The surface that this 77-residue minibinder covered on its target, a bacterial SprT-like domain-containing protein, was mostly helical, with a short strand and loops along one edge. It mixed nonpolar side chains with histidines, glutamines and several glutamates. The binder met it with an N-terminal loop and two helices.

Target sequence: MKPQVALPKRVRVGGVWYRVVLEEELVGDDGIELLGQHDYGRLVLRLSRATAPELLPFVLLHEVLHACVTVCGADSHQEEQIVAGLSHTLLQVLRENPGLVRYLLSSTKEERSGTSSVRRIDGGSVPAAMSDGEETGGSS

Starting binder: NPPHRGLSARRLKKLFPVLAPLFRAELATGDVPAVNLELIMAITEVVYNEARAQGDEATAREARELYDEARRQYDAQ

Computed backbone of the complex, before any changes:
């Protein structure tokens, strides 16, 4: 079966927790149906249940990248173009390079060239803090 | 910066000029994981439908081309 991994219930960006909410219908302020939405004011990343399951990882990453831009204070009139391109290419990088992902997630406090025991990071084990979150739902 | 910086089918179609070259380069390798082919098909289907609704035949044609090639590679796996 396809969905082996559930959507995360929350995502932390720059020390800020966003709730991840899957909505039956997601409509913007102008009445336009949306696939996903980043709502900084309420700290929510919203996804539409109507979005194809194969598309959801791209949409979620797209909203997470908008959150990254907001939290770090970067502002560009090209944000949508940049985020769209990165949503695809970064997702591709993550999917095709598991060794890179493991390296990026490793702890630098445990690895200094040769002096620390490598036994404490017993390869292949990634702390699994990413799926377990407080599910508060849409608070408003 | 709108608080509902949302991604719609209309917006995804508008962003297609950014995505289409990436899809084309990826597909040209002929070595694309099935999960990435599924994503290309999903995006190009959304863009195709929106382009048709807008009467944008050039975009619809390109989206269909990329969908068909992704599907061909997917079915070959």
């Amino acid at each position: 079966m396809k969905p082996q991994v559930a959507l995360p219930k929350r995502v932390r960006v720059g020390g800020v927790w966003y709730r991840v909410v899957l909505e039956e219908e997601l409509v913007g302020d102008d009445g336009i149906e949306l696939l996903g939405q980043h709502d900084y004011g309420r700290l929510v990343l919203r996804l539409s249940r109507a979005t194809a399951p194969e598309l959801l990882p791209f949409v979620l990453l797209h909203e997470v990248l908008h959150a990254c831009v907001t939290v770090c204070g970067a502002d560009s009139h090209q944000e949508e173009q940049i985020v769209a391109g990165l949503s695809h290419t970064l997702l591709q990088v993550l999917r095709e390079n598991p060794g890179l992902v493991r390296y990026l997630l490793s702890s630098t406090k445990e690895e200094r060239s040769g002096t620390s025991s490598v036994r404490r990071i017993d390869g292949g084990s990634v702390p699994a803090a990413m799926s377990d979150g407080e599910e508060t739902g849409g608070s408003s | 910066n709108p608080p509902h910086r949302g991604l719609s089918a209309r917006r995804l179609k508008k962003l297609f000029p950014v995505l289409a070259p990436l899809f084309r380069a990826e597909l040209a390798t002929g070595d694309v994981p099935a999960v990435n082919l599924e994503l290309i098909m999903a995006i190009t289907e959304v863009v195709y439908n929106e382009a048709r609704a807008q009467g944008d035949e050039a975009t619809a044609r390109e989206a269909r081309e990329l969908y068909d090639e992704a599907r061909r590679q997917y079915d070959a796996q």

All structures and binding effects described here were predicted by computation, and none was measured. Each mutant was built on and compared with the template, the best design up to that point, which was initially the starting binder. Substitutions always refer to the binder.

## Mutant 1

In Asn1Thr/Leu7Ser/Ile40Thr, Asn1 had no steady contact and Ile40 only grazed target His88. Leu7 had formed backbone hydrogen bonds with target Leu35 and Gly36 and packed against Val59 and His62. The combination was predicted to be highly unfavorable for binding, and no reliable pose emerged. Serine can make the same backbone bonds, so the loss of leucine's nonpolar bulk was a plausible cause.

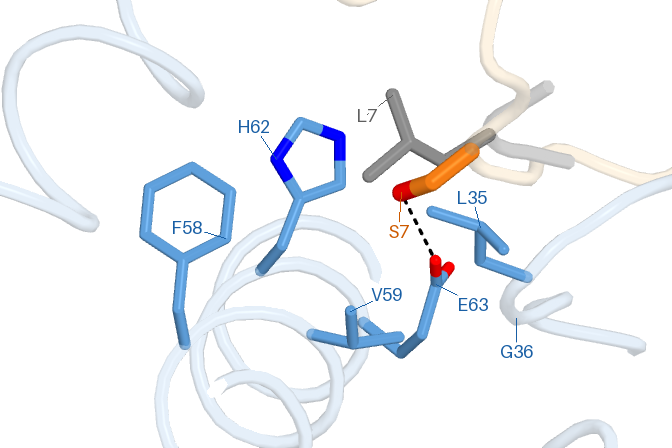
Leu7Ser near target Leu35, Gly36, Val59 and His62, with the old side chain gray, the new one orange and target residues blue. Each close-up shows one of several predicted models, with close polar atoms joined by dashes; only those that persist from model to model count as bonds in the text.

## Mutant 2

Leu19Met/Glu38Pro/Ala42Tyr replaced Leu19, which lay against target Phe58 and Ala84, and two second-helix residues touching target Glu54 and Leu55, respectively. Binding-wise, the mutant was predicted to be impaired. Met19 kept only Phe58, Pro38 still touched Glu54, and Tyr42 moved to Ala52 and Glu54, hydrogen-bonding to the latter. Lost nonpolar packing or a proline-strained helix may have outweighed that bond.

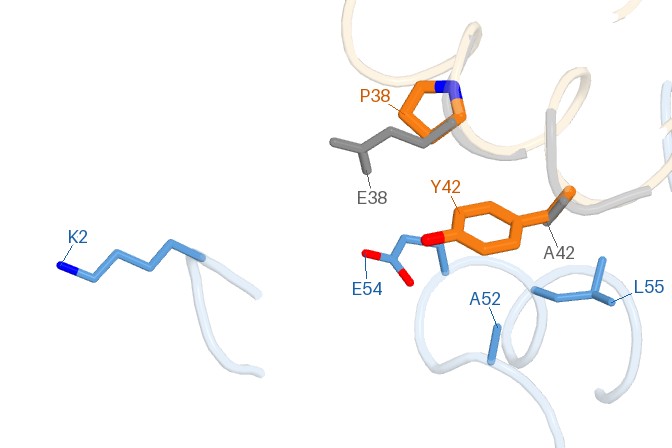
Ala42Tyr and Glu38Pro beside target Ala52, Glu54 and Leu55.

## Mutant 3

Before Arg5Lys/Arg10Lys/Ile43Tyr, Arg5 touched target His66 and formed salt bridges with Glu79 and Glu80. Arg10 brushed target Ile32, and Ile43 rested on target Leu55 and Phe58. With these substitutions, the modelled complex was about as tight as before. Lys5 lost the bridges, Lys10 had no steady partner, and Tyr43 kept isoleucine's contacts. The bridges seemed dispensable, perhaps because water competes well for exposed charges.

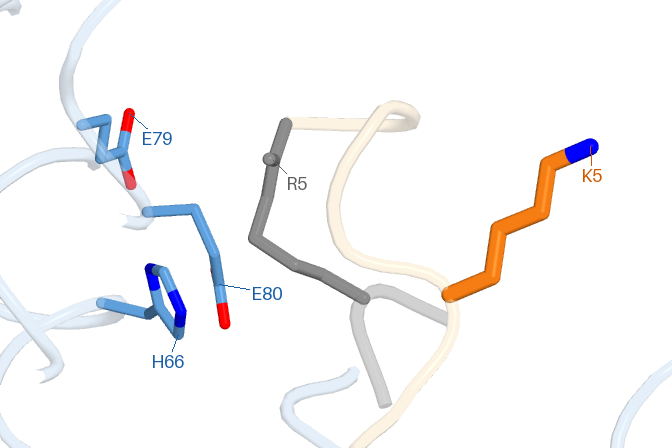
Arg5Lys with target His66, Glu79 and Glu80.

## Mutant 4

Leu7Pro/Phe23Tyr/Glu38Gly changed the leucine bonded to the target strand, along with Phe23 on target His88 and Glu38 on target Glu54. The set was computed to be very unfavorable for binding, leaving no dependable pose. Proline lacks the amide hydrogen used in strand pairing and, like serine, is shorter than leucine, although glycine could also have loosened the second helix.

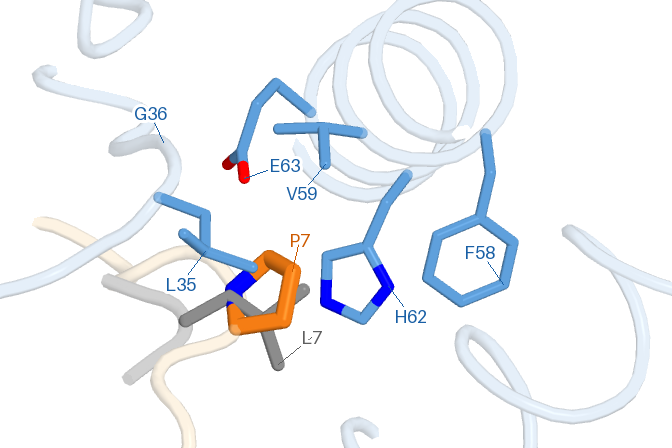
Leu7Pro near target Leu35, Gly36, Val59 and His62.

## Mutant 5

Pro33Arg/Leu39Glu/Ile43Phe altered Pro33, which touched target Glu96, and both residues covering target Leu55 and Phe58. Predicted binding was essentially unchanged. Arg33 hydrogen-bonded to the backbone of target Arg95, and Phe43 retained the nonpolar contacts. Glu39 gave up Leu55 but kept Phe58, hydrogen-bonded to target His88 and formed a salt bridge with Arg95. These polar partners may have compensated for the lost packing.

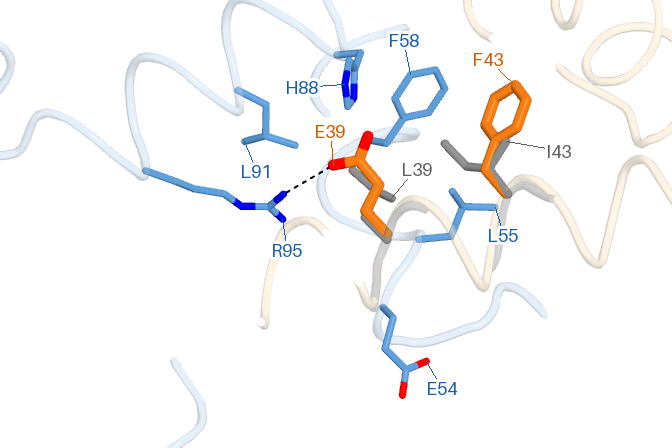
Leu39Glu and Ile43Phe among target Leu55, Phe58, His88 and Arg95.

## Mutant 6

In Leu22Lys/Leu39His/Ile40Val, Leu22 had packed on target His88 and Thr89, Leu39 on Leu55 and Phe58, and Ile40 had skimmed His88. When these were introduced, the predicted complex was far weaker and could not be placed with confidence. Burying lysine's charge at position 22 could have been costly, but its effect was not separable from the others.

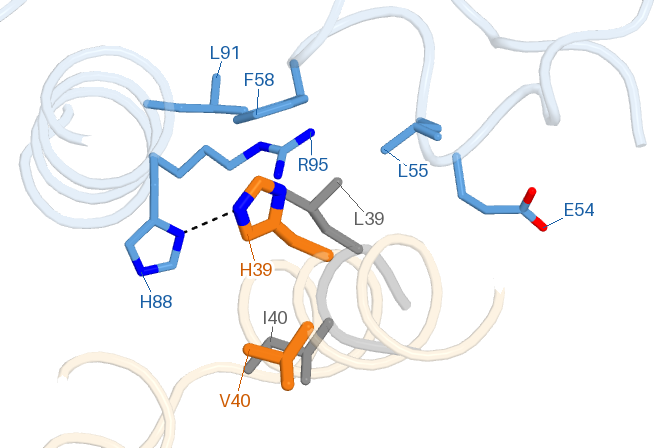
Leu39His and Ile40Val near target Leu55, Phe58 and His88.

## Mutant 7

Arg5Glu/Pro33Leu/Leu39Gly replaced the arginine bridging target Glu79 and Glu80, the proline on target Glu96 and the leucine on target Leu55 and Phe58. The combination was predicted to be roughly neutral for binding. Glu5 sat near the like-charged target Asp30, Leu33 touched Arg95 and Glu96, and Gly39 scarcely reached Glu54. The contacts did not readily explain why so much could be lost without penalty.

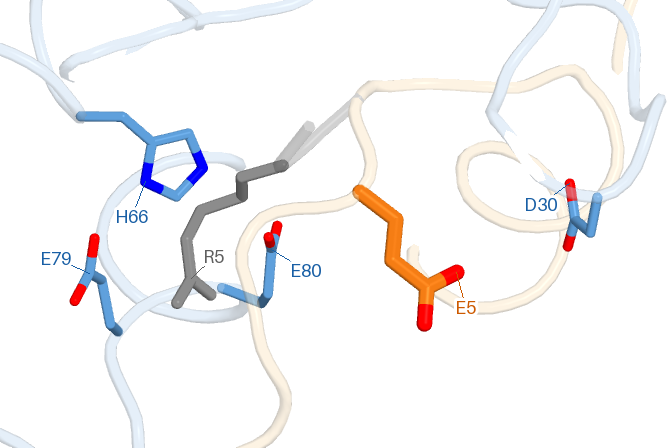
Arg5Glu with target Asp30, His66, Glu79 and Glu80.

## Mutant 8

Val18Tyr/Leu39Tyr/Ala42Arg enlarged Val18, which touched target Gln81, Leu39 on target Leu55 and Phe58, and Ala42 on Leu55. In the model, the mutant's binding was impaired. Tyr18 added a hydrogen bond to Gln81, Tyr39 kept its partners and bonded to target His88, and Arg42 shifted to target Ala52. The larger side chains may have crowded the interface despite the new bonds.

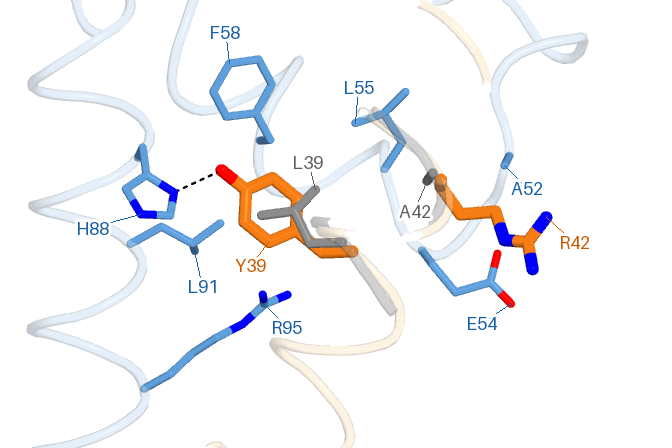
Leu39Tyr and Ala42Arg near target Ala52, Leu55, Phe58 and His88.

## Mutant 9

Arg5Trp/Arg11Tyr/Pro33Leu replaced both arginines paired with target Glu80 and the proline on target Glu96. With these changes, the complex was predicted to be weaker. Trp5 packed against target His38 and made a backbone bond to it, Leu33 touched target Arg95 and Glu96, and Tyr11 had no steady contact. Binder Leu15 also lost target Gln81. Removing both charges opposite Glu80 may have cost more than removing one.

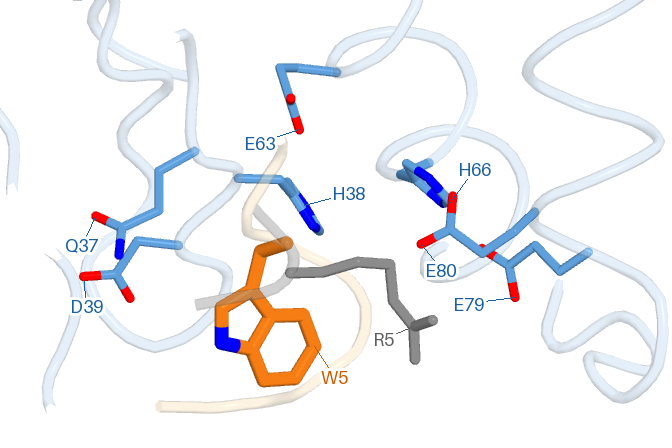
Arg5Trp with target His38, His66, Glu79 and Glu80.

## Mutant 10

In Gly6Leu/Ser8Leu/Glu26Arg, Gly6 and Ser8 had lightly touched the target strand and its preceding loop, while Glu26 hydrogen-bonded to target His88 and Gln92. The substitutions were predicted to be strongly unfavorable for binding, with no trustworthy pose. Bulky neighbors may have kept binder Leu7 from seating against the strand, though the change at 26 could have contributed.

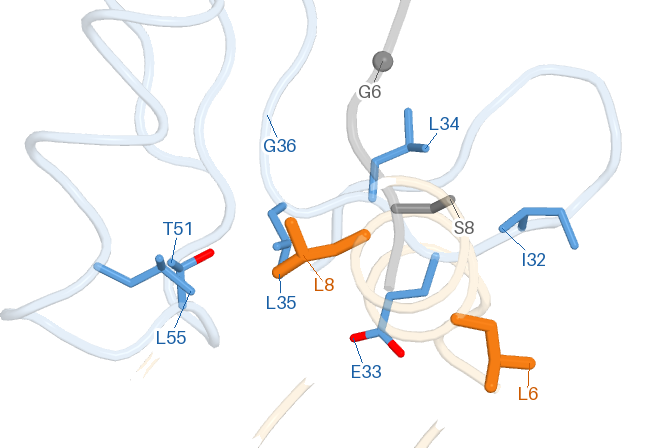
Ser8Leu and Gly6Leu, laid onto the template's pose, beside target Ile32, Glu33, Leu34, Leu35 and Gly36.

## Mutant 11

Pro3Asp/Arg11Gln/Asn36Thr changed a proline without steady contacts, an arginine bridging target Glu80, and an asparagine hydrogen-bonded to target Arg95 and Glu96. As for binding, the mutant was predicted to be about the same. Asp3 brushed target His38, Gln11 only grazed Glu80, and Thr36 bonded to target Gln92 instead. One polar contact apparently stood in for others, and the Arg11 bridge seemed expendable here.

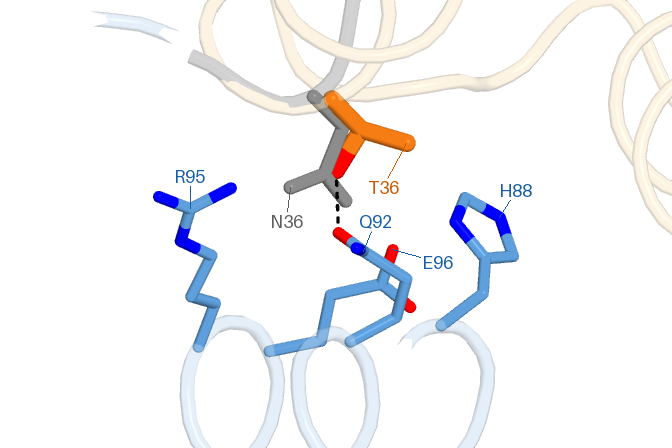
Asn36Thr near target Gln92, Arg95 and Glu96.

## Mutant 12

Before His4Gln/Glu26Lys/Asn36Glu, His4 hydrogen-bonded to target Asp29 and touched Gln37. Glu26 bonded to target His88 and Gln92, close to the like-charged Glu96, and Asn36 bonded to Arg95 and Glu96. Once the substitutions were made, the computed complex was little different in strength. Gln4 just reached target Glu80. Lys26 formed a salt bridge with Glu96, while Glu36 packed on Gln92 near that same acid, so attraction and repulsion may have cancelled.

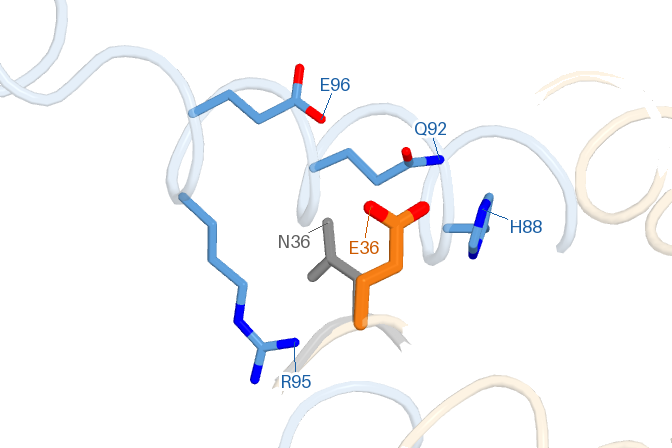
Asn36Glu near target Gln92, Arg95 and Glu96.

## Mutant 13

Pro3Glu/Ser8Ile/Glu26Gln altered the unengaged Pro3, Ser8 beside target residues Ile32 to Leu35, and Glu26 on target His88 and Gln92. This set was predicted to be very unfavorable for binding and yielded no reliable pose. Since lysine had been tolerated at 26, bulk at position 8, shared with mutant 10, was the likelier cause.

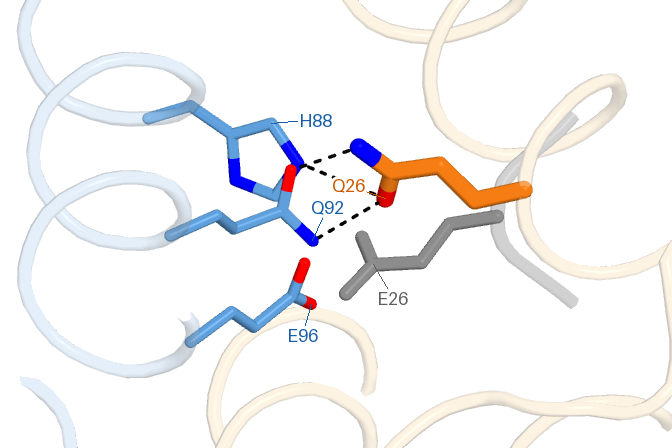
Glu26Gln with target His88, Gln92 and Glu96.

## Mutant 14

In Ala9Arg/Phe23Met/Ile43Met, Ala9 had no steady partner, Phe23 packed on target His88, and Ile43 on target Leu55 and Phe58. Binding-wise, the mutant was predicted to be improved, and it became the template. Arg9 formed a salt bridge with target Glu33 and lay against Leu35. Both methionines kept the earlier contacts, and binder Val35 gained a backbone hydrogen bond to target Arg95. A new anchor beside the strand and more adaptable packing could each have helped.

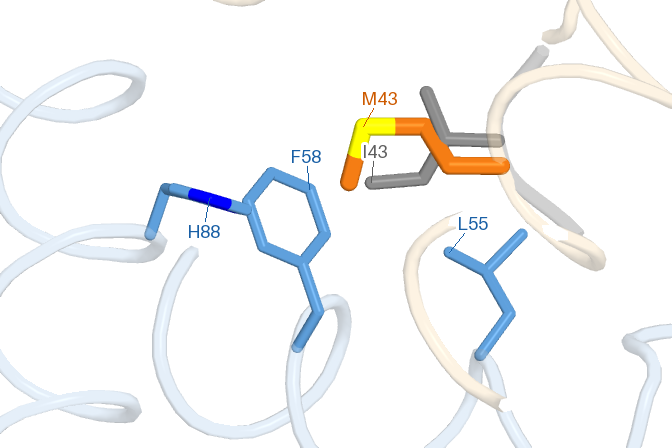
Ile43Met with target Leu55, Phe58 and His88.

## Mutant 15

Leu12Met/Val18Ala/Leu39Asn replaced residues resting on target Phe58, on Gln81, and on Leu55 and Phe58, respectively. With them introduced, the modelled complex was much weaker. Met12 kept Phe58, but Ala18 lost contact and Asn39 merely brushed its surroundings. Binder Leu19 also left Phe58, and binder Leu22 left target Gly85, suggesting that the first helix sat less snugly.

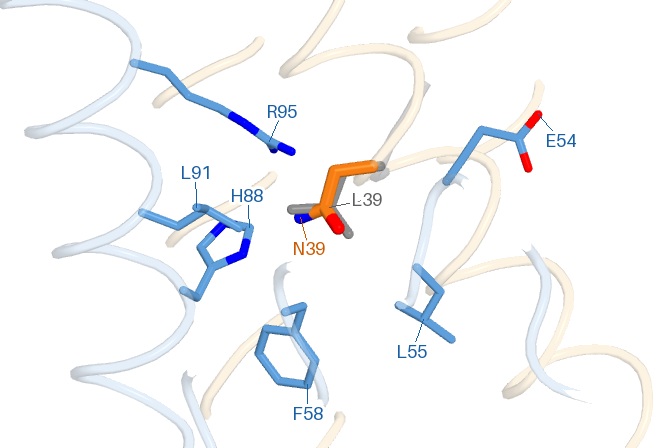
Leu39Asn among target Leu55, Phe58, His88, Leu91 and Arg95.

## Mutant 16

Asn36Thr/Ile40Met/Met43Ile changed Asn36, bonded to target Glu96, the now unengaged Ile40, and Met43 on target Leu55 and Phe58. The combination was predicted to be unfavorable for binding. Thr36 switched to target Gln92, Met40 found no partner, and Ile43 kept the same contacts, while binder Val35 lost its bond to target Arg95. The result was consistent with a preference for methionine at 43, without isolating it.

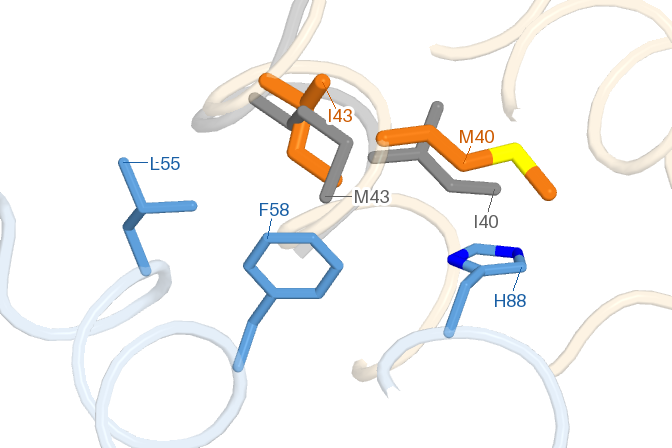
Met43Ile and Ile40Met near target Leu55, Phe58 and His88.

## Mutant 17

Arg5Asn/Glu38Gln/Gln54Leu replaced Arg5, which in this template only skimmed target Leu34 and Gln37, Glu38 on target Glu54, and binder Gln54, which had no steady contact. Predicted binding was improved, and the mutant was adopted as the template. Asn5 brushed target Asp29 and Gln37, Gln38 stayed on Glu54, Leu54 remained unengaged, and binder Val35 lost its bond to target Arg95. The contacts explained little, though removing an acid beside Glu54 may have eased repulsion.

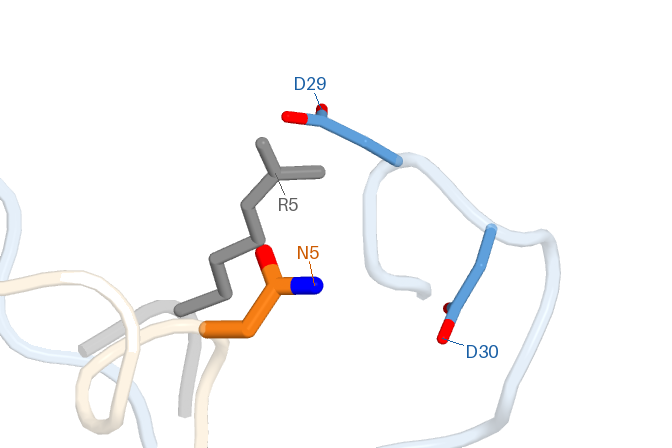
Arg5Asn near target Asp29 and Asp30.

## Mutant 18

In Gln38Glu/Leu39Gly/Ile40Met, Gln38 had touched target Glu54, Leu39 had covered target Leu55 and Phe58, and Ile40 had no steady partner. With these substitutions, the complex was computed to be weaker. Glu38 remained on Glu54, Gly39 hardly reached Glu54 and Leu55, and Met40 grazed target His88. Because Gly39 had been tolerated in mutant 7, the restored negative charge or Met40 may have been responsible.

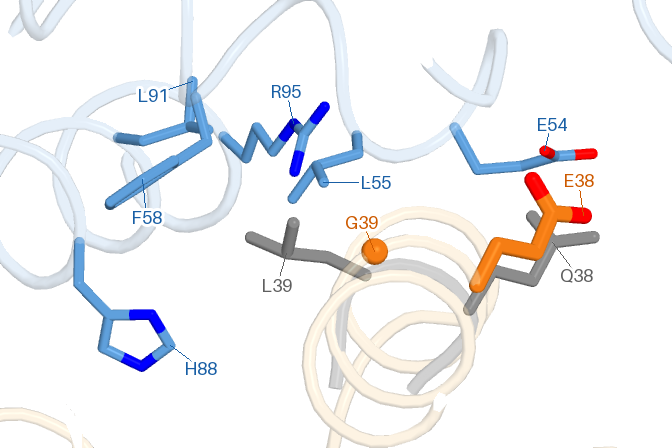
Leu39Gly and Gln38Glu near target Glu54, Leu55 and Phe58.

## Mutant 19

Leu15Glu/Val18Ala/Leu39Phe changed Leu15 on target Glu80, Gln81 and Ala84, Val18 on Gln81, and Leu39 on target Leu55 and Phe58. The set was predicted to be highly unfavorable for binding. Glu15 lost Glu80, Ala18 had no steady contact, and Phe39 added target His88. Binder Leu19 lost Phe58 and Ala84, and binder Glu26 its hydrogen bond to His88. An acid near Glu80 and a shortened side chain at 18 may have unseated the first helix.

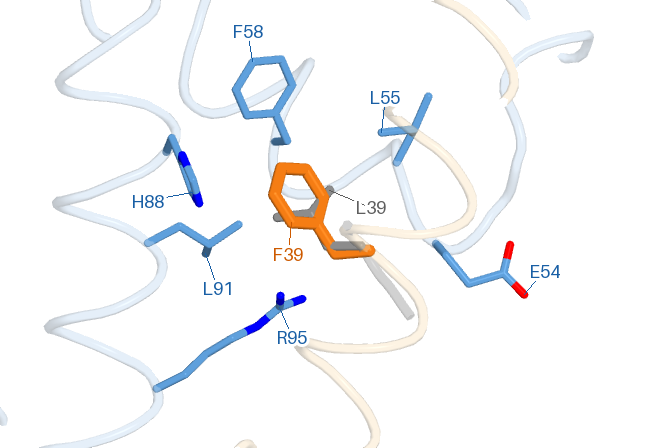
Leu39Phe among target Leu55, Phe58 and His88.

## What the target wanted from a binder

Mutant 17 was the best design overall, predicted to bind far better than the start and with a confidently modelled interface. It carried Arg5Asn/Ala9Arg/Phe23Met/Glu38Gln/Ile43Met/Gln54Leu.

Final binder: NPPHNGLSRRRLKKLFPVLAPLMRAELATGDVPAVNLQLIMAMTEVVYNEARALGDEATAREARELYDEARRQYDAQ

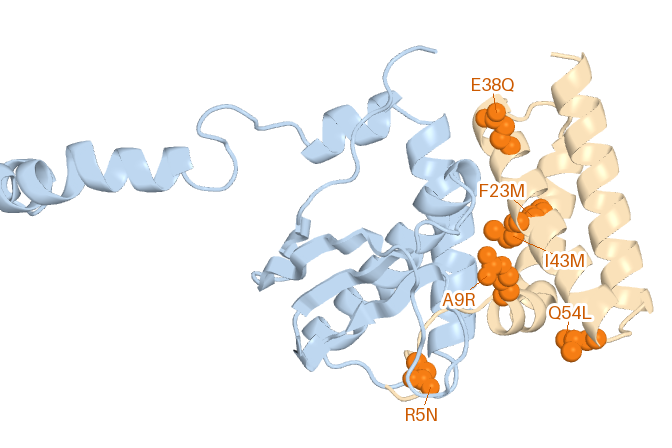
The final complex, with the target pale blue, the binder pale orange and side chains differing from the start as orange spheres.

Every mutant combined substitutions, so individual preferences remained inferences. The predictions favored leucine at binder position 7, paired with the target strand and packed on Val59 and His62, with small residues at 6 and 8. They also favored a nonpolar first-helix face, formed by Leu12, Leu15, Val18, Leu19, Leu22 and Met23, over target Phe58, Gln81, Ala84 and His88.

On the second helix, they favored Leu39 and Met43 over target Leu55 and Phe58, although position 39 sometimes tolerated glutamate or glycine and 43 accepted aromatic rings. Around the rim, the best design placed Arg9 against target Glu33, Arg11 against Glu80, neutral Gln38 beside Glu54, and Glu26 and Asn36 against His88, Gln92 and Glu96. Binder positions 5, 11, 33 and 36 each tolerated some change.

The changes to avoid, on these predictions, were replacing Leu7, adding bulk at 6, 8 or 42, putting charge at 15 or 22, shrinking Val18, and placing a ring at 39.